User: The target is shikimate kinase: MVADTRNLVFIGMPGSGKSTVGVLVAKRLGLGFVDTDLLIQQEAERTLQDIVDQDGYVALRQIEEQVLLGLDVQGQVISTGGSAVYSAEAMKHLKTNGTVVFLDIPLQCVIERIGDYSLRGISRRPDQSLSDLFDERFALYTQYADLTIQGEGMNQDQVCEAVITGLGA

The starting design is a 75-residue minibinder: MSEERWRRLVRLGRGYRRAGEEALEEIQDYLEKARENPGEAEYLEQAAEVVRLQIESLEFLERAIEEAAERVRRQ

Here is the predicted structure of the unmutated complex.
Amino acid sequence: MVADTRNLVFIGMPGSGKSTVGVLVAKRLGLGFVDTDLLIQQEAERTLQDIVDQDGYVALRQIEEQVLLGLDVQGQVISTGGSAVYSAEAMKHLKTNGTVVFLDIPLQCVIERIGDYSLRGISRRPDQSLSDLFDERFALYTQYADLTIQGEGMNQDQVCEAVITGLGA
Amino acid sequence: MSEERWRRLVRLGRGYRRAGEEALEEIQDYLEKARENPGEAEYLEQAAEVVRLQIESLEFLERAIEEAAERVRRQ
Repeated sequence: MVADTRNLVFIGMPGSGKSTVGVLVAKRLGLGFVDTDLLIQQEAERTLQDIVDQDGYVALRQIEEQVLLGLDVQGQVISTGGSAVYSAEAMKHLKTNGTVVFLDIPLQCVIERIGDYSLRGISRRPDQSLSDLFDERFALYTQYADLTIQGEGMNQDQVCEAVITGLGA
Repeated sequence: MSEERWRRLVRLGRGYRRAGEEALEEIQDYLEKARENPGEAEYLEQAAEVVRLQIESLEFLERAIEEAAERVRRQ
């Protein structure tokens, strides 16, 4: 039954390919797909950037935590926001019926892929450099990951293959 | 231990140093808000949660360091 199938939870920096690779993996494994950033925006009736601009990064993380804690799904690839790992309770909840996959790419790749990252609704302190954020989140992603995929030099299909191979190992 | 394992361990330590610095700032901010709102427990509860998360993070770092130490002893 699909209801007994564990989820795959993708974590990683913005630009790491969580949504694009996640859709490819969902197609390959016959799973559904959930983008939690879209759920957050639907619940808040605002974009992530609006939430940060209006209420601050702490408020965004609080909304994200509640959305993640409310997920009761099976057989899904779940693409999380880059800041999901700041909620230990949400991560514990997701790990209960899911395998956490960290898509690990170098900081330079993140910079190249996200362009103007201020427009992506990134939940961070206003005075925090991207490099400091990267180091901070690397520790948290590593802490929560069940499987880490080092995606430097890989295209989307190669990352998808690496995920599937790592799950079978 | 491989050079890759050493690099990742050092990155992990640096990441937790950064996370710890940010956590202390956040705790301070919550404590100031609690002082400004003395009838509300919510800010103190948020500060305590940040502390709790740092304890969990440091426990993970401790395990990672202990695992590395065991690998060194086995060489």

Where does it sit?

Expert: Binder helix 1 lies along the target's helical stretch from D132 to Q143, offering arginines to the acidic side chains there and to nearby D104. Binder helix 2 meets target A88, T142 and Q143. All structures here are computed, and each outcome comes from comparing predicted interfaces, with nothing measured. The best design so far serves as the reference for each mutant.

User: What does D29L do?

Expert: Binder D29, on helix 1, has no stable contact with the target. Predicted affinity is essentially unchanged, so the start remains the reference. Leucine finds no partner either, suggesting the position lies outside the interface, though binder R11 picks up target F134.

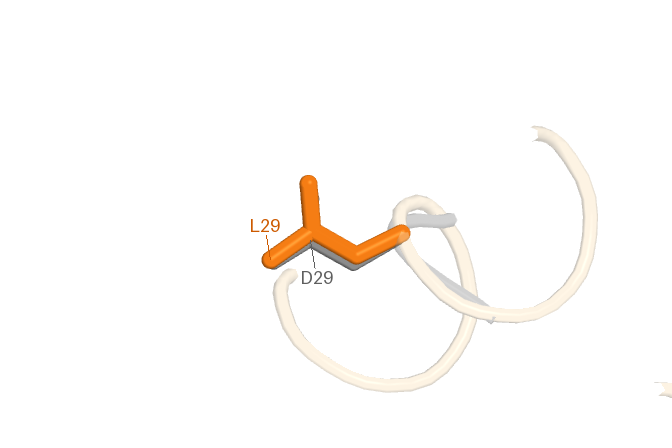
D29L is shown with the old side chain gray and the new one orange; target residues, blue in other close-ups, are too distant to appear. In every panel, a dashed line is a polar contact in that particular model; the text goes by what most predictions agree on, which may be fewer bonds.

User: And R8L with G15R?

Expert: On helix 1, R8 forms a salt bridge with target D104 and rests on F138, while G15 grazes target D135, E136 and A139. The mutant scores below the reference. It has no reliable placement, so its contacts are unknown. Losing the bridge or crowding the glycine's space could be responsible.

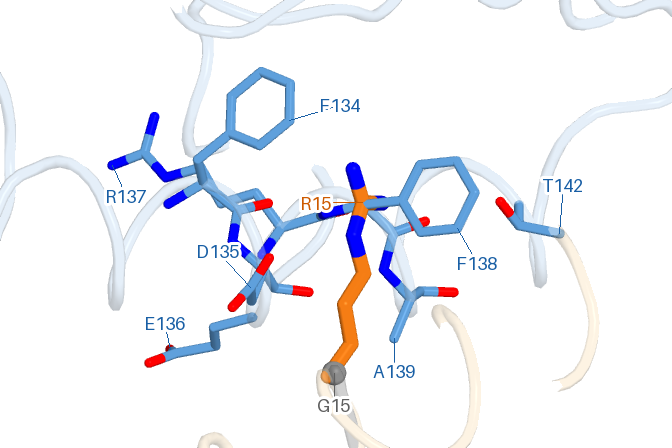
G15R is overlaid on the reference pose beside target D135, E136 and A139.

User: What about R11E with G15E?

Expert: R11, also on helix 1, leans on target F138, and G15 only skims the target helix. Predicted affinity decreases. The pose is uncertain, but two new carboxylates may be repelled by target D135 and E136, and position 15 may lack room for a large side chain.

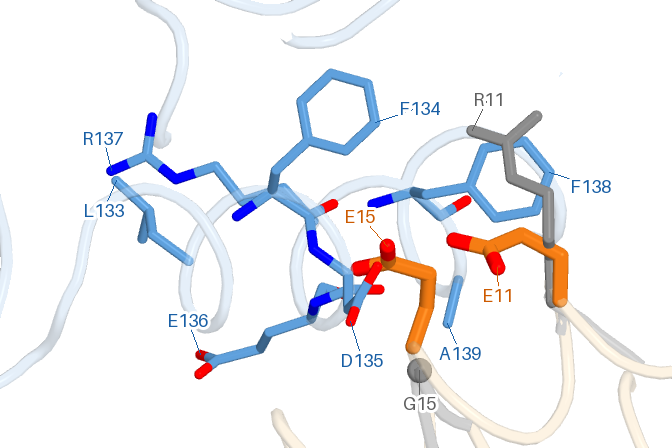
R11E and G15E are laid onto the reference pose near target D135, E136 and F138.

User: How does A19L fare?

Expert: A19, on helix 1, just reaches target E136. The change brings a large predicted gain and becomes the reference. Leucine packs against target E136 and L140, probably filling space that alanine leaves empty and burying nonpolar surface.

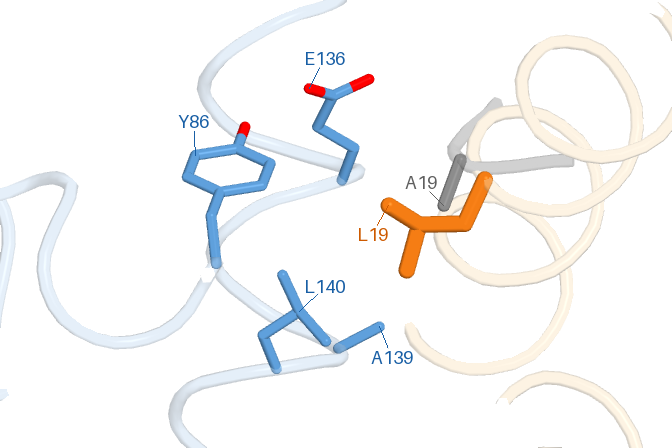
A19L is shown with target Y86, E136, A139 and L140.

User: What happens with Y16M and R18L?

Expert: On helix 1, Y16 rests on target A139 and hydrogen-bonds to its backbone and to Q143. Binder R18 packs and pairs with target D132. This mutant outperforms the reference in silico, and both changes carry forward. M16 still touches A139 and L18 still touches D132, without the polar bonds. Flexible methionine may fit more easily, but the contacts don't explain the gain or say which change supplies it.

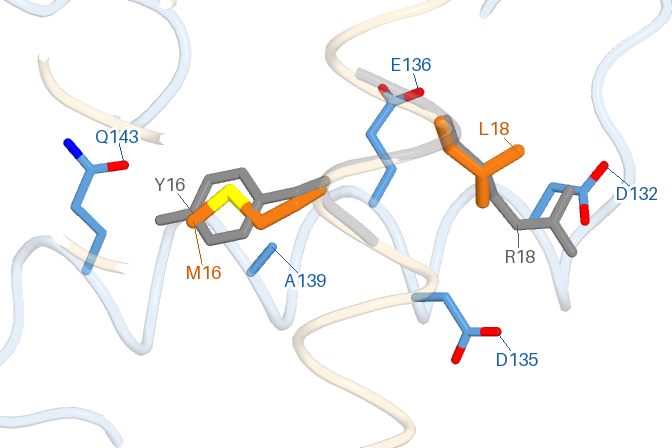
Y16M and R18L appear with target D132, A139 and Q143.

User: And F60K?

Expert: F60, on helix 2, lies against target T142 and Q143. Predicted affinity decreases sharply. No dependable pose emerges; a charged, flexible lysine is probably a poor substitute for the ring's broad packing surface.

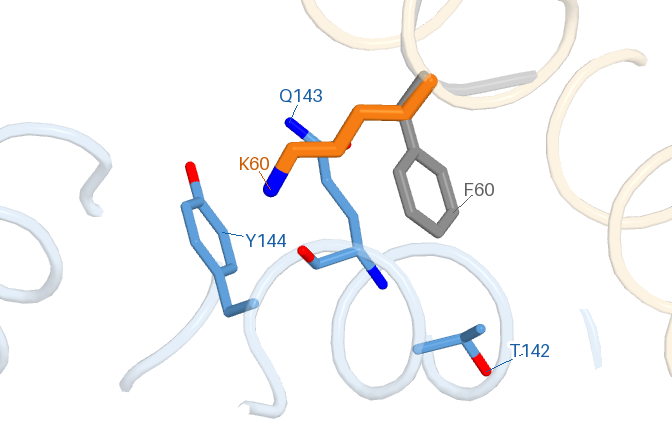
F60K is overlaid on the reference pose by target T142, Q143 and Y144.

User: What about R8I with E56L?

Expert: Binder R8 bridges to target D104 and contacts F138 and Q150, while E56, on helix 2, pairs with target K92. The result is a large predicted loss. I8 only brushes F138 and Q150, and L56 has no lasting partner. Removing both salt bridges likely costs more than binder R11 recovers by pairing with D104.

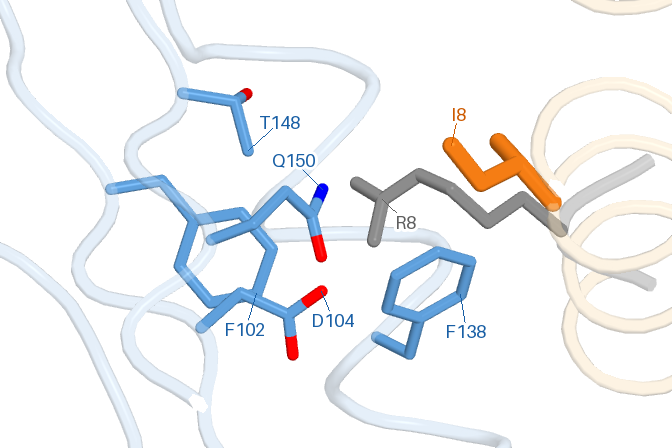
R8I is shown among target D104, F138 and Q150.

User: How do L18R and E22A compare?

Expert: Binder L18 touches target D132, and E22, on helix 1, packs and forms a salt bridge with target R125. The mutant scores about level with the reference, which stays. R18 bridges to D132 and reaches target E136, while A22 hardly meets R125. One bridge may simply offset the other.

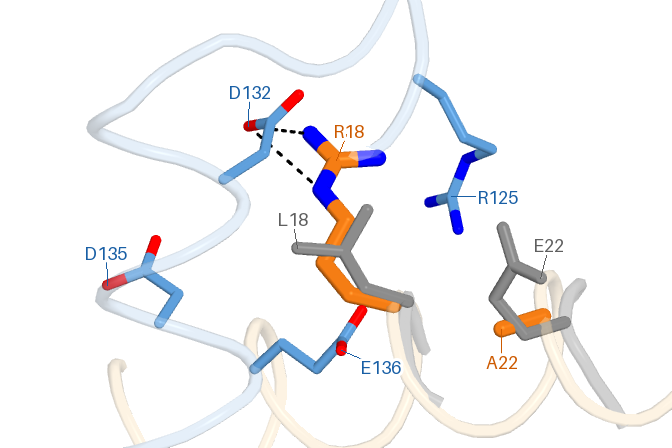
L18R and E22A appear with target R125, D132 and E136.

User: And R11E with L58F?

Expert: Binder R11 lies on target F134 and F138; L58, on helix 2, has no regular target contact. This pair underperforms badly in silico. E11 retains only F138, and F58 stays off the target. Reversing the charge near an acidic surface is a plausible cause, though F58 could disturb the binder's own packing.

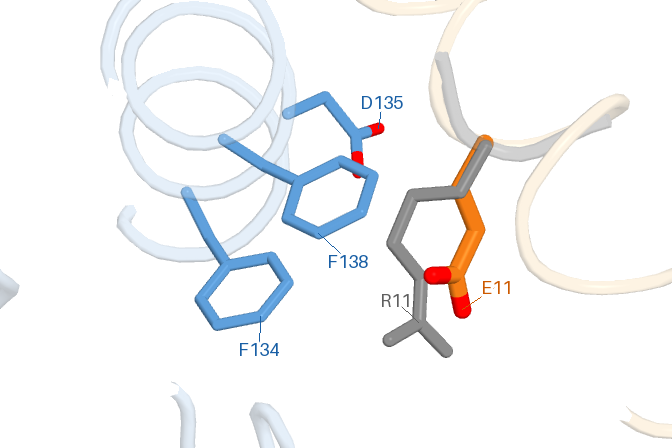
R11E is shown with target F134, D135 and F138.

User: What do R8T and R14H do?

Expert: Binder R8 pairs with target D104, and R14, on helix 1, with target D135. Predicted affinity decreases. T8 keeps only the contact with target F138, while H14 packs and hydrogen-bonds with D135. These shorter, largely neutral side chains probably cannot make up for the charge pairs.

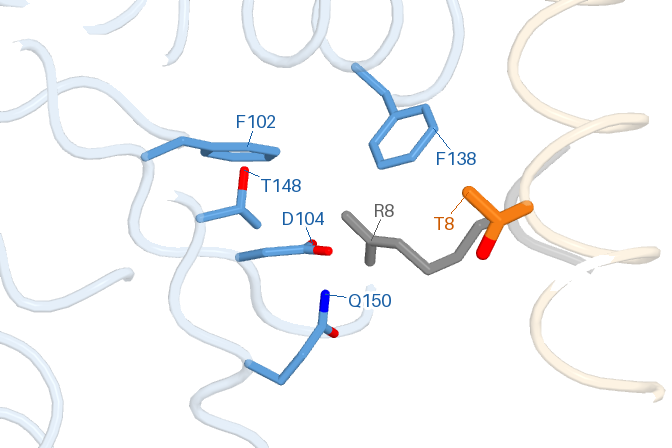
R8T appears beside target D104, F138 and Q150.

User: What about L12V with F60Y?

Expert: L12, on helix 1, sits against target A139 and T142, and binder F60 against T142 and Q143. The mutant scores below the reference. V12 trades A139 for target F138, Y60 keeps the ring's partners, and binder M16 gains Q143. Valine's shorter reach and lower helix propensity may matter, as may tyrosine's added hydroxyl.

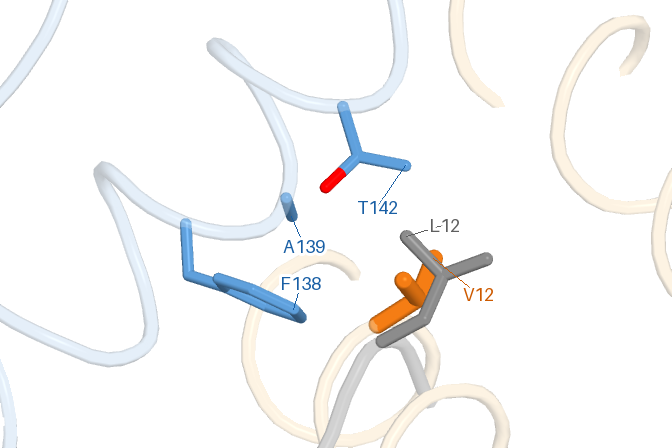
L12V is shown with target F138, A139 and T142.

User: And R8Y with L18N?

Expert: Binder R8 engages target D104, F138 and Q150, and L18 touches target D132. There is a large predicted loss. Y8 lies on target F138 and T142, leaving D104 to binder R11. N18 hydrogen-bonds to the D132 backbone and touches target E136, which binder E22 now approaches. That repulsion and the missing R8 bridge may both contribute.

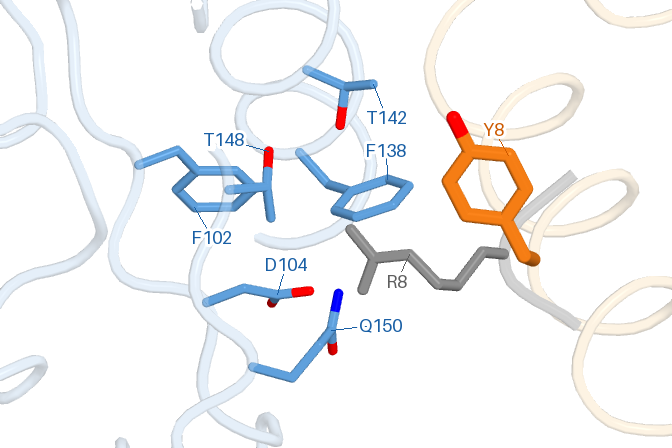
R8Y appears with target D104, F138, T142 and Q150.

User: How do L53F and F60Y fare?

Expert: On helix 2, L53 contacts target A88, and F60 covers target T142 and Q143. The mutant scores far below the reference. F53 adds target L140 and Y60 adds a hydrogen bond to the T142 backbone, but binder L12 loses T142. The bulkier pair may shift how the helices sit, despite the added contacts.

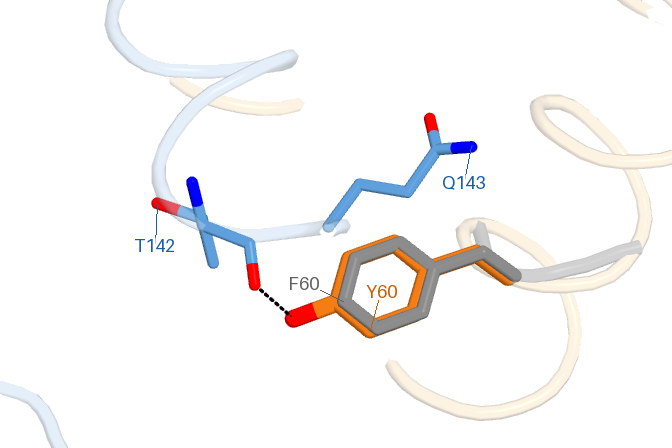
F60Y is shown against target T142 and Q143.

User: What does L12W do?

Expert: Binder L12 rests on target A139 and T142. Predicted affinity decreases with tryptophan. W12 keeps both partners, but binder F60 loses T142, suggesting that the large ring crowds its neighbor.

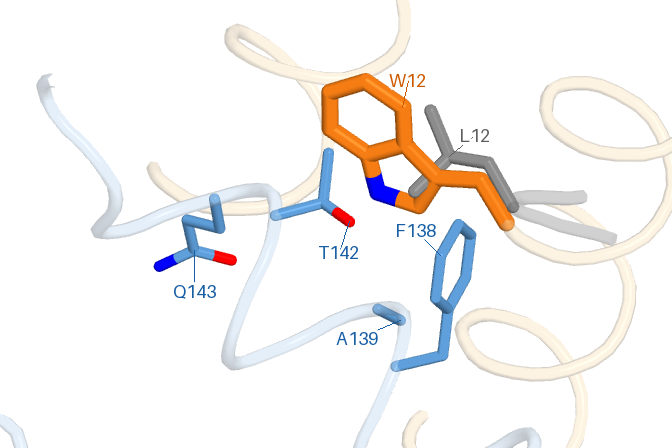
L12W appears with target F138, A139, T142 and Q143.

User: And R8V with E22W?

Expert: Binder R8 and E22 form salt bridges with target D104 and R125, respectively. This mutant underperforms in silico. V8 scarcely reaches target F138, while W22 lies against target Y86 and R125. Binder L18, E25 and L53 gain target E136, R125 and Y86, respectively, and binder L12 loses T142. The losses around positions 8 and 12 may outweigh those additions.

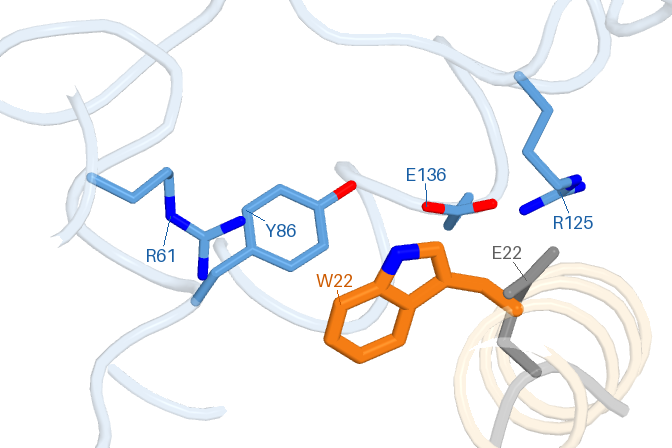
E22W is shown with target R61, Y86, R125 and E136.

User: What about L18R with E22S?

Expert: Binder L18 touches target D132, and E22 pairs with target R125. Predicted affinity increases, making this the reference. R18 bridges to D132 and packs along target D135 and E136, while S22 hydrogen-bonds to E136. Binder R11 and E25 gain salt bridges to target D104 and R125, though L53 leaves target A88. The mutant differs from L18R with E22A only at position 22, so serine's hydroxyl probably supplies the edge.

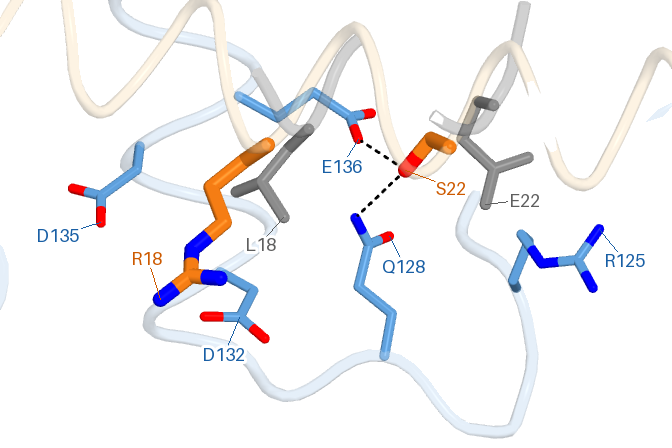
L18R and E22S appear with target R125, D132, D135 and E136.

User: Which design is best overall?

Expert: The one carrying Y16M, A19L and E22S, with R18 as in the start. It scores far above the starting design, and its interface is predicted with confidence.

Its sequence is: MSEERWRRLVRLGRGMRRLGESALEEIQDYLEKARENPGEAEYLEQAAEVVRLQIESLEFLERAIEEAAERVRRQ

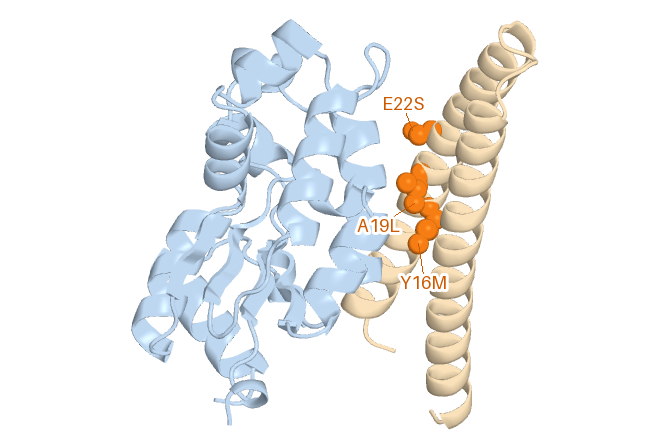
The whole complex shows the target in pale blue and the binder in pale orange, with Y16M, A19L and E22S as orange spheres.

User: What does this target want from a binder?

Expert: The predictions favor arginines at binder positions 8, 11, 14 and 18, facing target D104, D135 and D132. Beside them they favor well-fitted nonpolar side chains: L12 and M16 on target A139, F60 on target T142 and Q143, and L19, the clearest single gain, on target E136 and L140. Binder S22, E25 and S57 add polar links to target E136, R125 and Q143, respectively.

They disfavor tryptophan at binder position 12 and lysine at 60. Replacing R8, making R11 acidic, enlarging G15 or putting tyrosine at 60 also repeatedly accompanies predicted losses, though always alongside another change, so those cautions are less certain.